Target, a bacterial antibiotic biosynthesis monooxygenase: MNIPKALVRPTLFFGAALALIACHTNPGTQTPQKVRLAKVVIDSTQLESYKKILKEEIEASVQKEPGVLTLYAVFEKERPSHLTILEIYASEEAYQSHIKTPHFLKYKNGTAAMVKALELIDADPLIPGLKIK

Starting binder, a nanobody: QVQLQESGGGLVQAGSSLRLACAATGSTSSIYDMGWYRQAPGKQRGMVAIIDVDMDTYYADSVKGRFTISRDNAKNTVYLQMNSLKPEDTATYYCHASRWRTLGGRMRVDFYWGQGTQVTVSS

Predicted structure:
């Protein structure tokens, strides 16, 4: 889903200066990840179409965008039209790039009529370096 | 809550133009995406054109170069200029808006739909 740019915008000059200084020592280990839970409810009559579109978006994002560390989607067994996506981006800048990609926009705009509810919850990881394998 | 009111639909001949308008009223301060979707009988509702609060636009391939979306943020109104209409453009056109709200420290996204306006393009 597209997040309003006014809510999440770094200033160009301030952000660039901080990124250069932070990148000098260990940029990958000092850059805070962006971690989010997306809780989605889907129109049950469109669930199979939604899954196909979501799968294509997730596969493209992980394959093409090094800054998308995971988009791990799970559907509830007892309520199959209810899903949670664990989203992990390498940085806020990676997230801002992700939301402008053709594969994300195809998903966002193509599934809008299928989504009954969406909630976004920023989260702190317990173990930031833990990899999903 | 947000209410969306469409206008401008009708019956026209192929090659003609129409301009759709959609006014948003109610709790409009957090509306971010606005746009148009369409649904022909027996088809799923599909995206036509979207415009965000920064005026970035996105179009379905089938309408690129023929349709233009625009937005007046002061009036909370989105417009769809439809040129060179084809019979394949025949559908019910629905205004769409998304609203972002903070509730108890969480971000909730609400989706709003108009009642639809019929566009019929005869050959």
């Amino acid at each position: 889903m597209n997040i309003p740019k006014a809510l999440v915008r770094p200033t160009l000059f301030f952000g660039a200066a901080l990124a250069l200084i932070a990148c000098h020592t260990n940029p990958g280990t000092q850059t805070p990840q962006k971690v989010r839970l997306a809780k989605v409810v889907i129109d049950s009559t469109q669930l199979e179409s939604y899954k196909k579109i979501l799968k294509e978006e997730i596969e493209a994002s992980v394959q093409k965008e090094p800054g998308v560390l995971t988009l791990y989607a799970v559907f509830e067994k007892e309520r199959p039209s209810h899903l949670t996506i664990l989203e992990i981006y390498a940085s806020e800048e990676a997230y801002q790039s992700h939301i402008k990609t053709p594969h994300f926009l195809k998903y966002k705009n193509g599934t809008a009529a299928m989504v009954k509810a969406l909630e976004l919850i920023d989260a702190d990881p317990l173990i930031p370096g833990l990899k999903i394998k | 809550q947000v209410q969306l009111q469409e206008s401008g639909g009708g019956l026209v001949q192929a090659g003609s133009s129409l301009r759709l308008a959609c006014a948003a009223t109610g709790s409009t301060s957090s509306i971010y995406d606005m746009g148009w979707y369409r649904q022909a009988p027996g088809k799923q509702r599909g995206m036509v054109a979207i415009i965000d609060v920064d005026m970035d636009t996105y179009y379905a391939d089938s309408v690129k170069g023929r349709f233009t979306i625009s937005r007046d943020n002061a009036k909370n109104t989105v417009y769809l200029q439809m040129n060179s209409l084809k019979p394949e453009d025949t559908a019910t056109y629905y205004c769409h808006a998304s609203r972002w709200r903070t509730l108890g420290g969480r971000m909730r996204v609400d989706f709003y739909w108009g009642q639809g306006t019929q566009v019929t393009v005869s050959s």

The site spans the target's N-terminal segment (Asn2 to Pro10), a helix (Leu105 to Ala113), loop residue Val115 and a strand (Leu118 to Asp122). The binder's CDR3 pairs with that strand, its framework and CDR2 meet the helix, and its CDR1 and CDR2 aspartates reach the target's basic side chains.

Every structure and binding outcome here is computed, not measured. Numbering is sequential along each chain, not an antibody scheme, and residues are the binder's unless assigned to the target.

## Trial 1

Is binding diminished with lysine in place of Tyr32, isoleucine in place of Val109 and serine in place of Phe111?

Prediction: Yes, it is diminished. Lys32 loses the packing on target Pro4, and small, polar Ser111 leaves target Val115 and Leu118, only grazing Ala112. Ile109 keeps its backbone hydrogen bond to target Leu118 and also reaches Leu120. The binder shifts, and the lost aromatic packing probably outweighs that gain. The starting design stays.

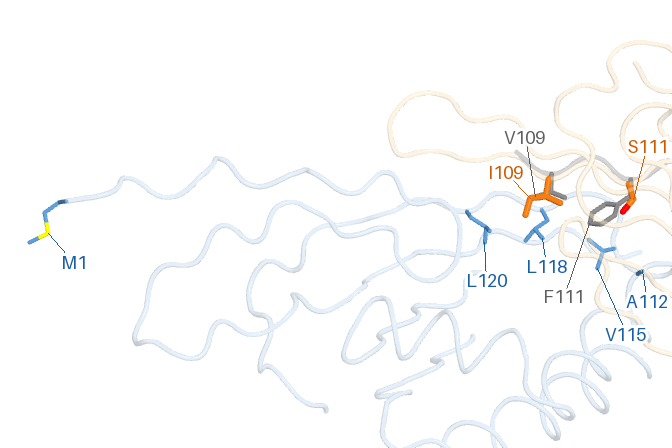
Isoleucine in place of Val109 and serine in place of Phe111 near target Val115, Leu118 and Leu120, with old side chains gray, new ones orange and target residues blue. Dashes in these pictures mark polar contacts in a single prediction; some don't hold up in repeat predictions, and the text doesn't count them.

## Trial 2

Can I order tryptophan in place of both Tyr32 and Asp56, with isoleucine in place of Tyr58, without losing binding?

Prediction: No, binding likely drops sharply. Trp32 still rests on target Pro4, but uncharged Trp56 forfeits salt bridges to target Lys5 and Lys100, and Ile58 merely brushes target Leu105 and Asn109. As the binder moves, Tyr37 and Ile50 also let go of target Asn109, suggesting a loosened hold on the helix.

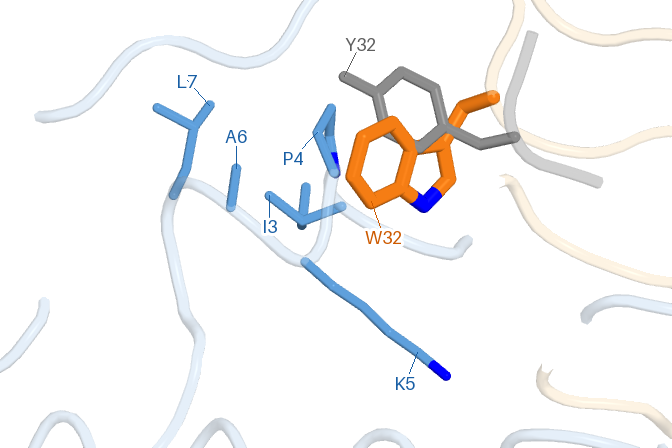
Tryptophan in place of Tyr32 near target Pro4, Ala6 and Leu7.

## Trial 3

What do serine in place of Asp33, arginine in place of Tyr58 and lysine in place of Arg106 do to binding?

Prediction: They impair it severely. No reliable binding mode emerges, so the new contacts are unknown. Serine cannot reproduce Asp33's salt bridge to target Lys108, and arginine puts a charge where Tyr58 meets target Leu105; either could be costly. Lys106 at least retains the charge that pairs with target Glu119.

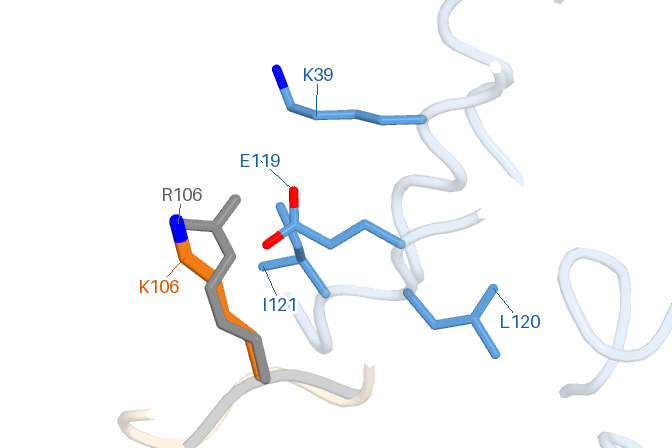
Lysine in place of Arg106 near target Glu119 and Ile121.

## Trial 4

What's the binding outcome of glutamate in place of Asp52, methionine in place of Arg106 and isoleucine in place of Phe111?

Prediction: A large reduction, with no dependable placement on the target. Glu52 keeps the charge that attracts target Lys5, but methionine cannot form a salt bridge with target Glu119, and isoleucine lacks the ring that covers target Val115 and Leu118. The individual effects cannot be separated.

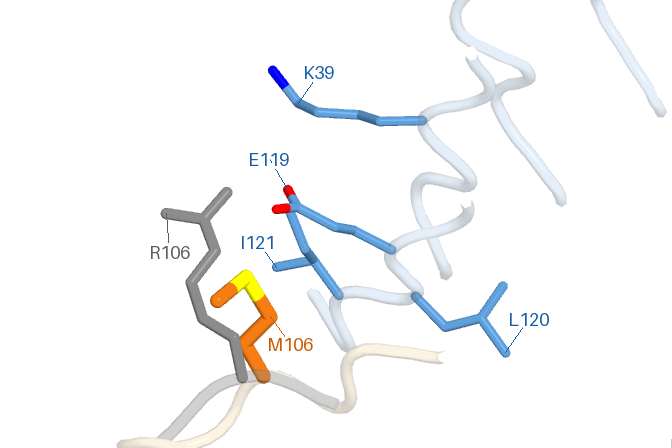
Methionine in place of Arg106 near target Glu119 and Ile121.

## Trial 5

With proline in place of Asp52, phenylalanine in place of Asp54, glycine in place of Asp56 and leucine in place of Arg106, would binding suffer?

Prediction: Yes, it would suffer. CDR2 gives up its salt bridges to target Lys5, Arg9 and Lys100, leaving Phe54 just touching Arg9. Leu106 still packs against target Ile121 but loses Glu119, and the binder shifts. Removing so much charge pairing at once plausibly explains the decline.

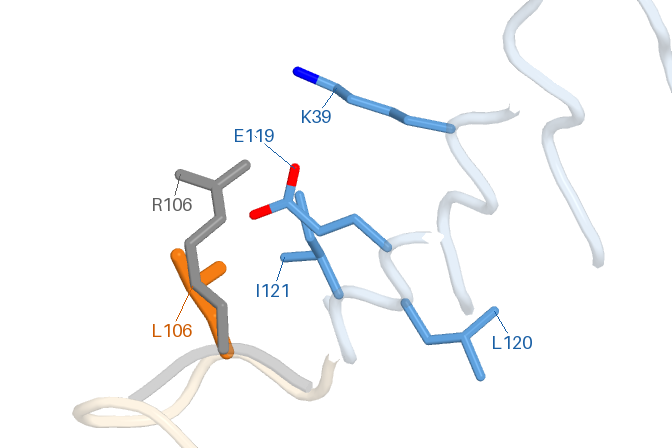
Leucine in place of Arg106 near target Glu119 and Ile121.

## Trial 6

Do histidine in place of Asp52, asparagine in place of Arg106 and isoleucine in place of Phe111 strengthen binding?

Prediction: No, binding gets much weaker, and the model cannot place the binder with confidence. His52 lacks the negative charge for target Lys5, and short, neutral Asn106 is a poor match for target Glu119 and Ile121. Both this trial and trial 4 remove Arg106's charge and Phe111's ring, making that pair a suspect.

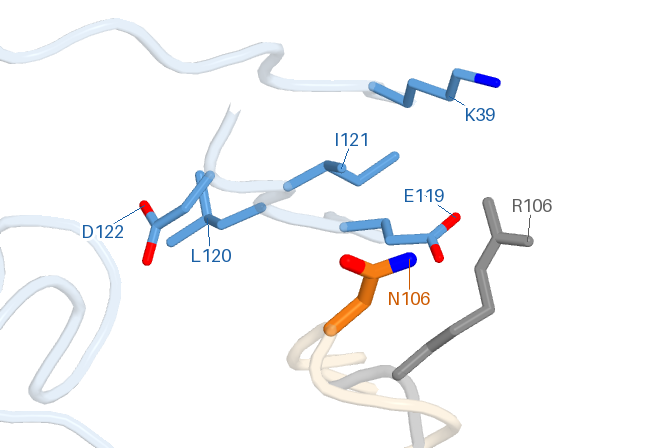
Asparagine in place of Arg106 near target Glu119, Ile121 and Asp122.

## Trial 7

Is binding diminished with asparagine in place of Asp52, phenylalanine in place of Trp100 and arginine in place of Thr102?

Prediction: No, it is enhanced, though the contacts do not show why. Asn52 drops the salt bridge to target Lys5. Phe100 only skims target Asn2 and Ile3, where tryptophan packs on both and on Pro4. Position 102 has no stable contact before or after. Asp52's charge appears dispensable, and all three substitutions carry forward as the best design so far.

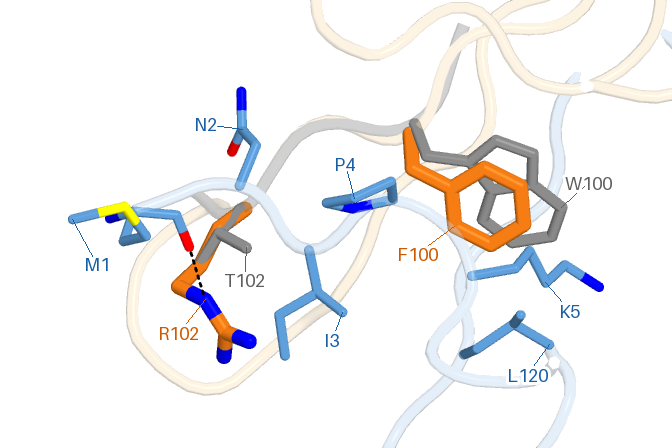
Phenylalanine in place of Trp100 and arginine in place of Thr102 near target Asn2, Ile3 and Pro4.

## Trial 8

Can I order glutamate in place of Asp33, histidine in place of Arg101, phenylalanine in place of Val109 and leucine in place of Phe111 without losing binding?

Prediction: No, binding likely falls steeply. Glu33 preserves the salt bridge to target Lys108, and position 101 stays out of contact. Phe109 adds target Leu120, while Leu111 trades target Leu118 for Lys116. The binder shifts, and Tyr37 and Tyr58 lose target Asn109. Repacking along the strand may pull the binder away from the helix.

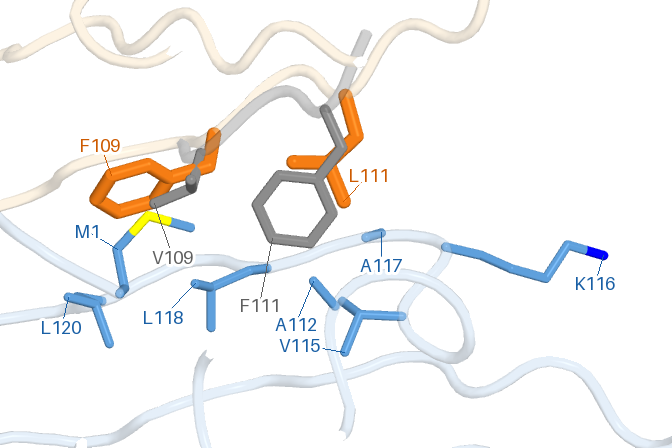
Phenylalanine in place of Val109 and leucine in place of Phe111 near target Val115, Lys116, Leu118 and Leu120.

## Trial 9

What do threonine in place of Asp54, methionine in place of Phe100 and isoleucine in place of Phe111 do to binding?

Prediction: They impair it. Position 54 has no lasting contact either way, and Met100 loses the light touch on target Asn2 and Ile3. Ile111 holds target Val115 but not Leu118, and the binder moves. A branched aliphatic side chain seems unable to span the patch as a ring does.

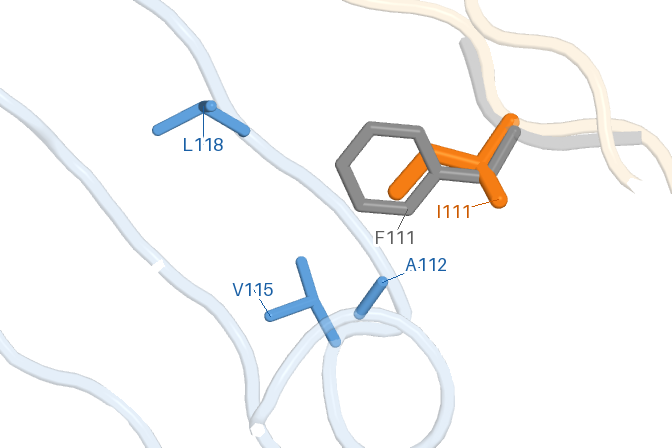
Isoleucine in place of Phe111 near target Ala112, Val115 and Leu118.

## Trial 10

What's the binding outcome of methionine in place of both Arg108 and Val109, with valine in place of Phe111?

Prediction: A large reduction. Met108 lies against target Glu119 without arginine's salt bridge, while Met109 keeps valine's contacts with target Leu118. Val111 loses that leucine and scarcely reaches target Val115 and Lys116. With the binder displaced, Tyr37 loses target Asn109 and Ala112, and Arg45 loses Ala113. The missing charge and ring may both contribute.

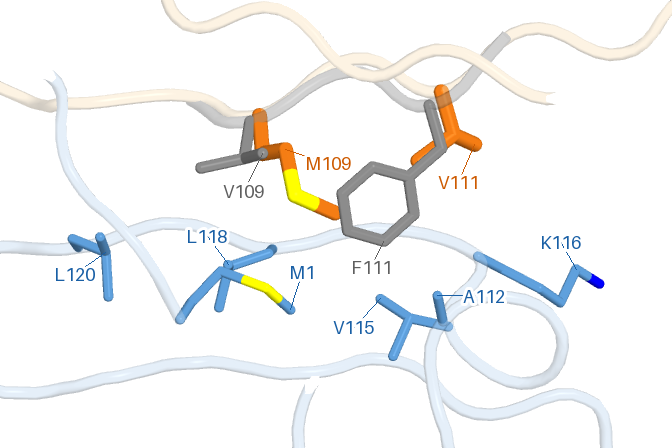
Methionine in place of Val109 and valine in place of Phe111 near target Val115, Lys116 and Leu118.

## Trial 11

With tryptophan in place of Tyr32, lysine in place of both Arg102 and Arg106, and tyrosine in place of Met107, would binding suffer?

Prediction: No, it would hold about steady despite a shift in position. Trp32 picks up target Ala6, and Lys102, like arginine, makes no firm contact. Lys106 keeps the salt bridge to target Glu119 and the packing on Ile121, so it is an unlikely culprit in trial 3. Tyr107 retains the backbone hydrogen bond to target Leu120. None of these is carried forward.

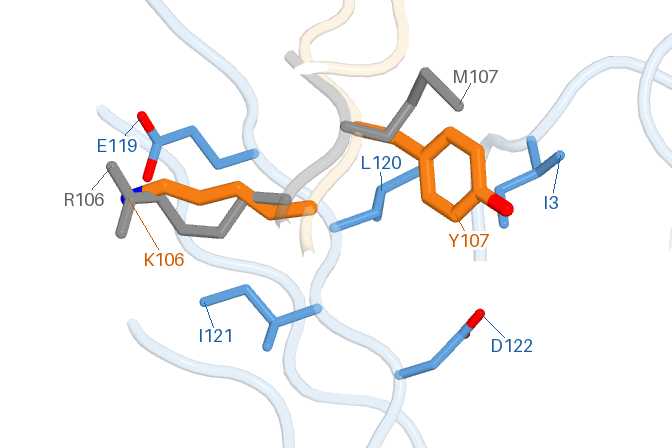
Lysine in place of Arg106 and tyrosine in place of Met107 near target Glu119, Leu120 and Ile121.

## Trial 12

Do tryptophan in place of Tyr32, alanine in place of Tyr58 and glycine in place of Val109 strengthen binding?

Prediction: No, binding gets weaker. Position 32 has no settled contact either way. Ala58 loses target Leu105 and only grazes Asn109, which Tyr37 and Met47 also release as the binder shifts. Gly109 keeps its backbone bond to target Leu118 but has no side chain to pack there. The two truncations probably account for the loss.

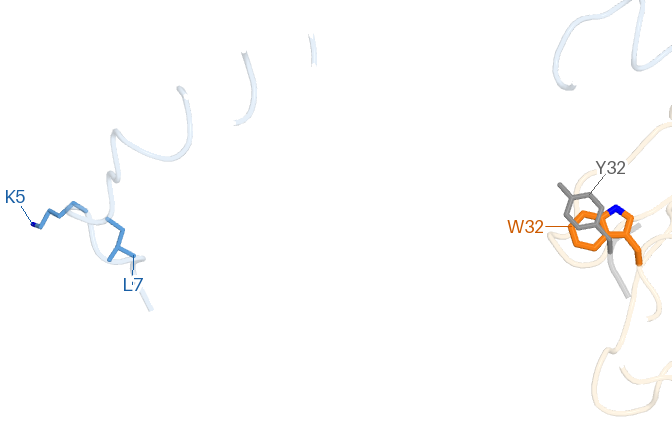
Tryptophan in place of Tyr32 near target Lys5 and Leu7.

## Trial 13

Is binding diminished with proline in place of Thr57, glutamate in place of Ser98 and isoleucine in place of Met107?

Prediction: No, it is enhanced. Unlike serine, Glu98 forms a salt bridge with target Lys108. Ile107 keeps the backbone bond to target Leu120 and adds hydrophobic packing on Ile3 and Leu7, while position 57 remains out of contact. Tyr32 and Phe100 also gain contacts on the target's N-terminal segment. Both the new charge pair and the packing could help, and this becomes the best design so far.

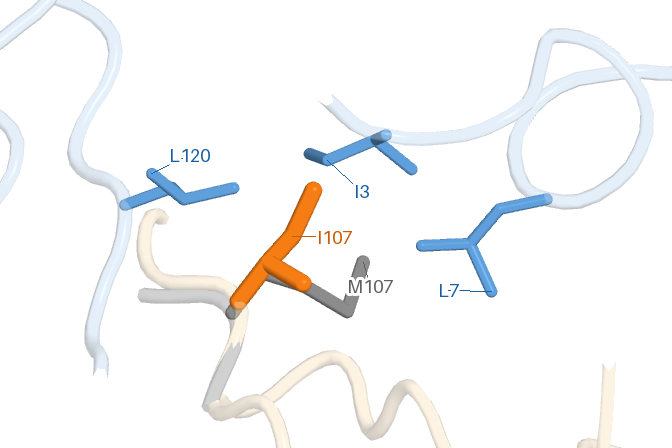
Isoleucine in place of Met107 near target Ile3, Leu7 and Leu120.

## Trial 14

Can I order valine in place of Ile50, leucine in place of Tyr58 and isoleucine in place of Phe111 without losing binding?

Prediction: No, binding likely drops a great deal. Val50 still meets target Asn109, but Leu58 keeps only target Leu105. Ile111 retains target Val115 while losing Ala112 and Leu118. The binder shifts, breaking Asp33's salt bridge to target Lys108 and Tyr37's hydrogen bond to Asn109. Hydrophobicity alone seems not to replace these rings.

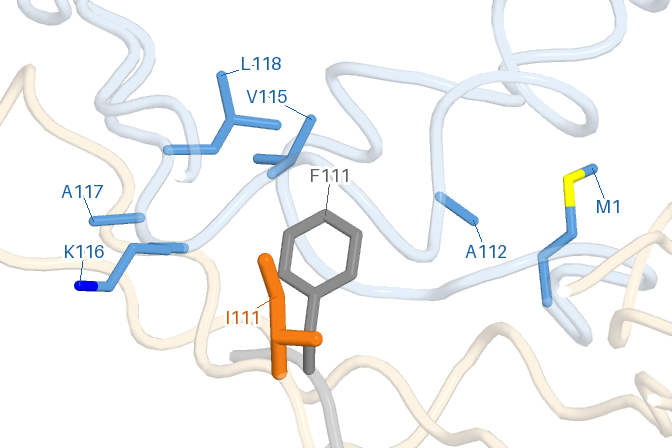
Isoleucine in place of Phe111 near target Ala112, Val115 and Leu118.

## Trial 15

What do phenylalanine in place of Tyr32, arginine in place of Leu103, isoleucine in place of Val109 and tyrosine in place of Asp110 do to binding?

Prediction: They enhance it. Phe32 keeps target Pro4 and Leu7 but loses Ala6, Ile109 matches valine's contacts with target Leu118, and positions 103 and 110 still make no steady contact. Elsewhere, Phe100 loses target Ile3 and Pro4, while Gly105 gains a backbone hydrogen bond to target Asp122. That longer strand pairing may explain the gain, though no single substitution can be credited. All four join the best design so far.

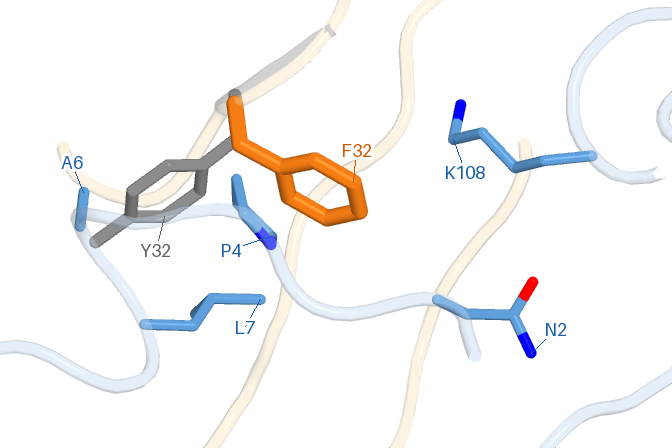
Phenylalanine in place of Tyr32 near target Pro4, Ala6 and Leu7.

## Trial 16

What's the binding outcome of leucine in place of Val53, serine in place of Gly105 and tyrosine in place of Phe111?

Prediction: No meaningful shift. Position 53 stays out of contact, and Ser105 preserves the backbone bond to target Asp122. Tyr111 packs on target Ala112 and Val115, though no longer on Leu118. Since Ile111 also loses that leucine and appears only in poorer designs, the ring itself may matter more than that contact. These substitutions are not kept.

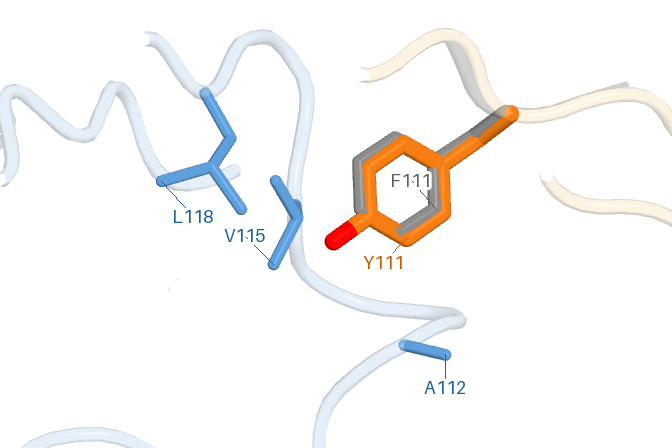
Tyrosine in place of Phe111 near target Ala112, Val115 and Leu118.

## What this target wants

The best design overall combines the substitutions of trials 7, 13 and 15. It has a confidently modelled interface and is predicted to bind far better than the starting design.

Final binder: QVQLQESGGGLVQAGSSLRLACAATGSTSSIFDMGWYRQAPGKQRGMVAIINVDMDPYYADSVKGRFTISRDNAKNTVYLQMNSLKPEDTATYYCHAERFRRRGGRIRIYFYWGQGTQVTVSS

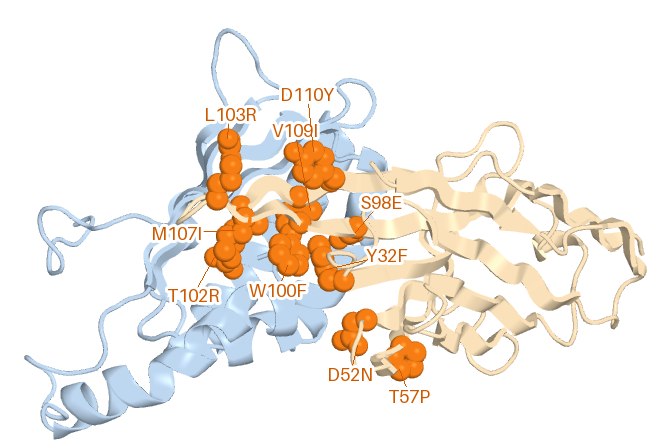
The final complex, with the target pale blue, the binder pale orange and side chains that differ from the start as orange spheres.

Every trial changes several positions, so preferences for single residues are inferences.

Along the strand, the predictions favor backbone pairing of positions 105, 107 and 109 with target Asp122, Leu120 and Leu118. Isoleucine suits 107, and valine or isoleucine suits 109. Position 106 appears to need a long, positive side chain for target Glu119 and Ile121, and position 111 an aromatic ring over target Ala112 and Val115.

At the helix, they favor Tyr58 against target Leu105 and Asn109, Tyr37 hydrogen-bonded to the backbone of Asn109, and acidic residues at 33 and 98 for target Lys108. Met47, Ile50, Arg45 and Trp113 complete the packing. At the target's N-terminal segment, the favored design sets Phe32 and Phe100 against Leu7, hydrogen-bonds Arg102 to that residue's backbone and pairs Asp54 with Lys5.

The predictions argue against removing the ring at 58 or 111, neutralizing position 106, cutting 109 back to glycine, or stripping all the CDR2 aspartates together.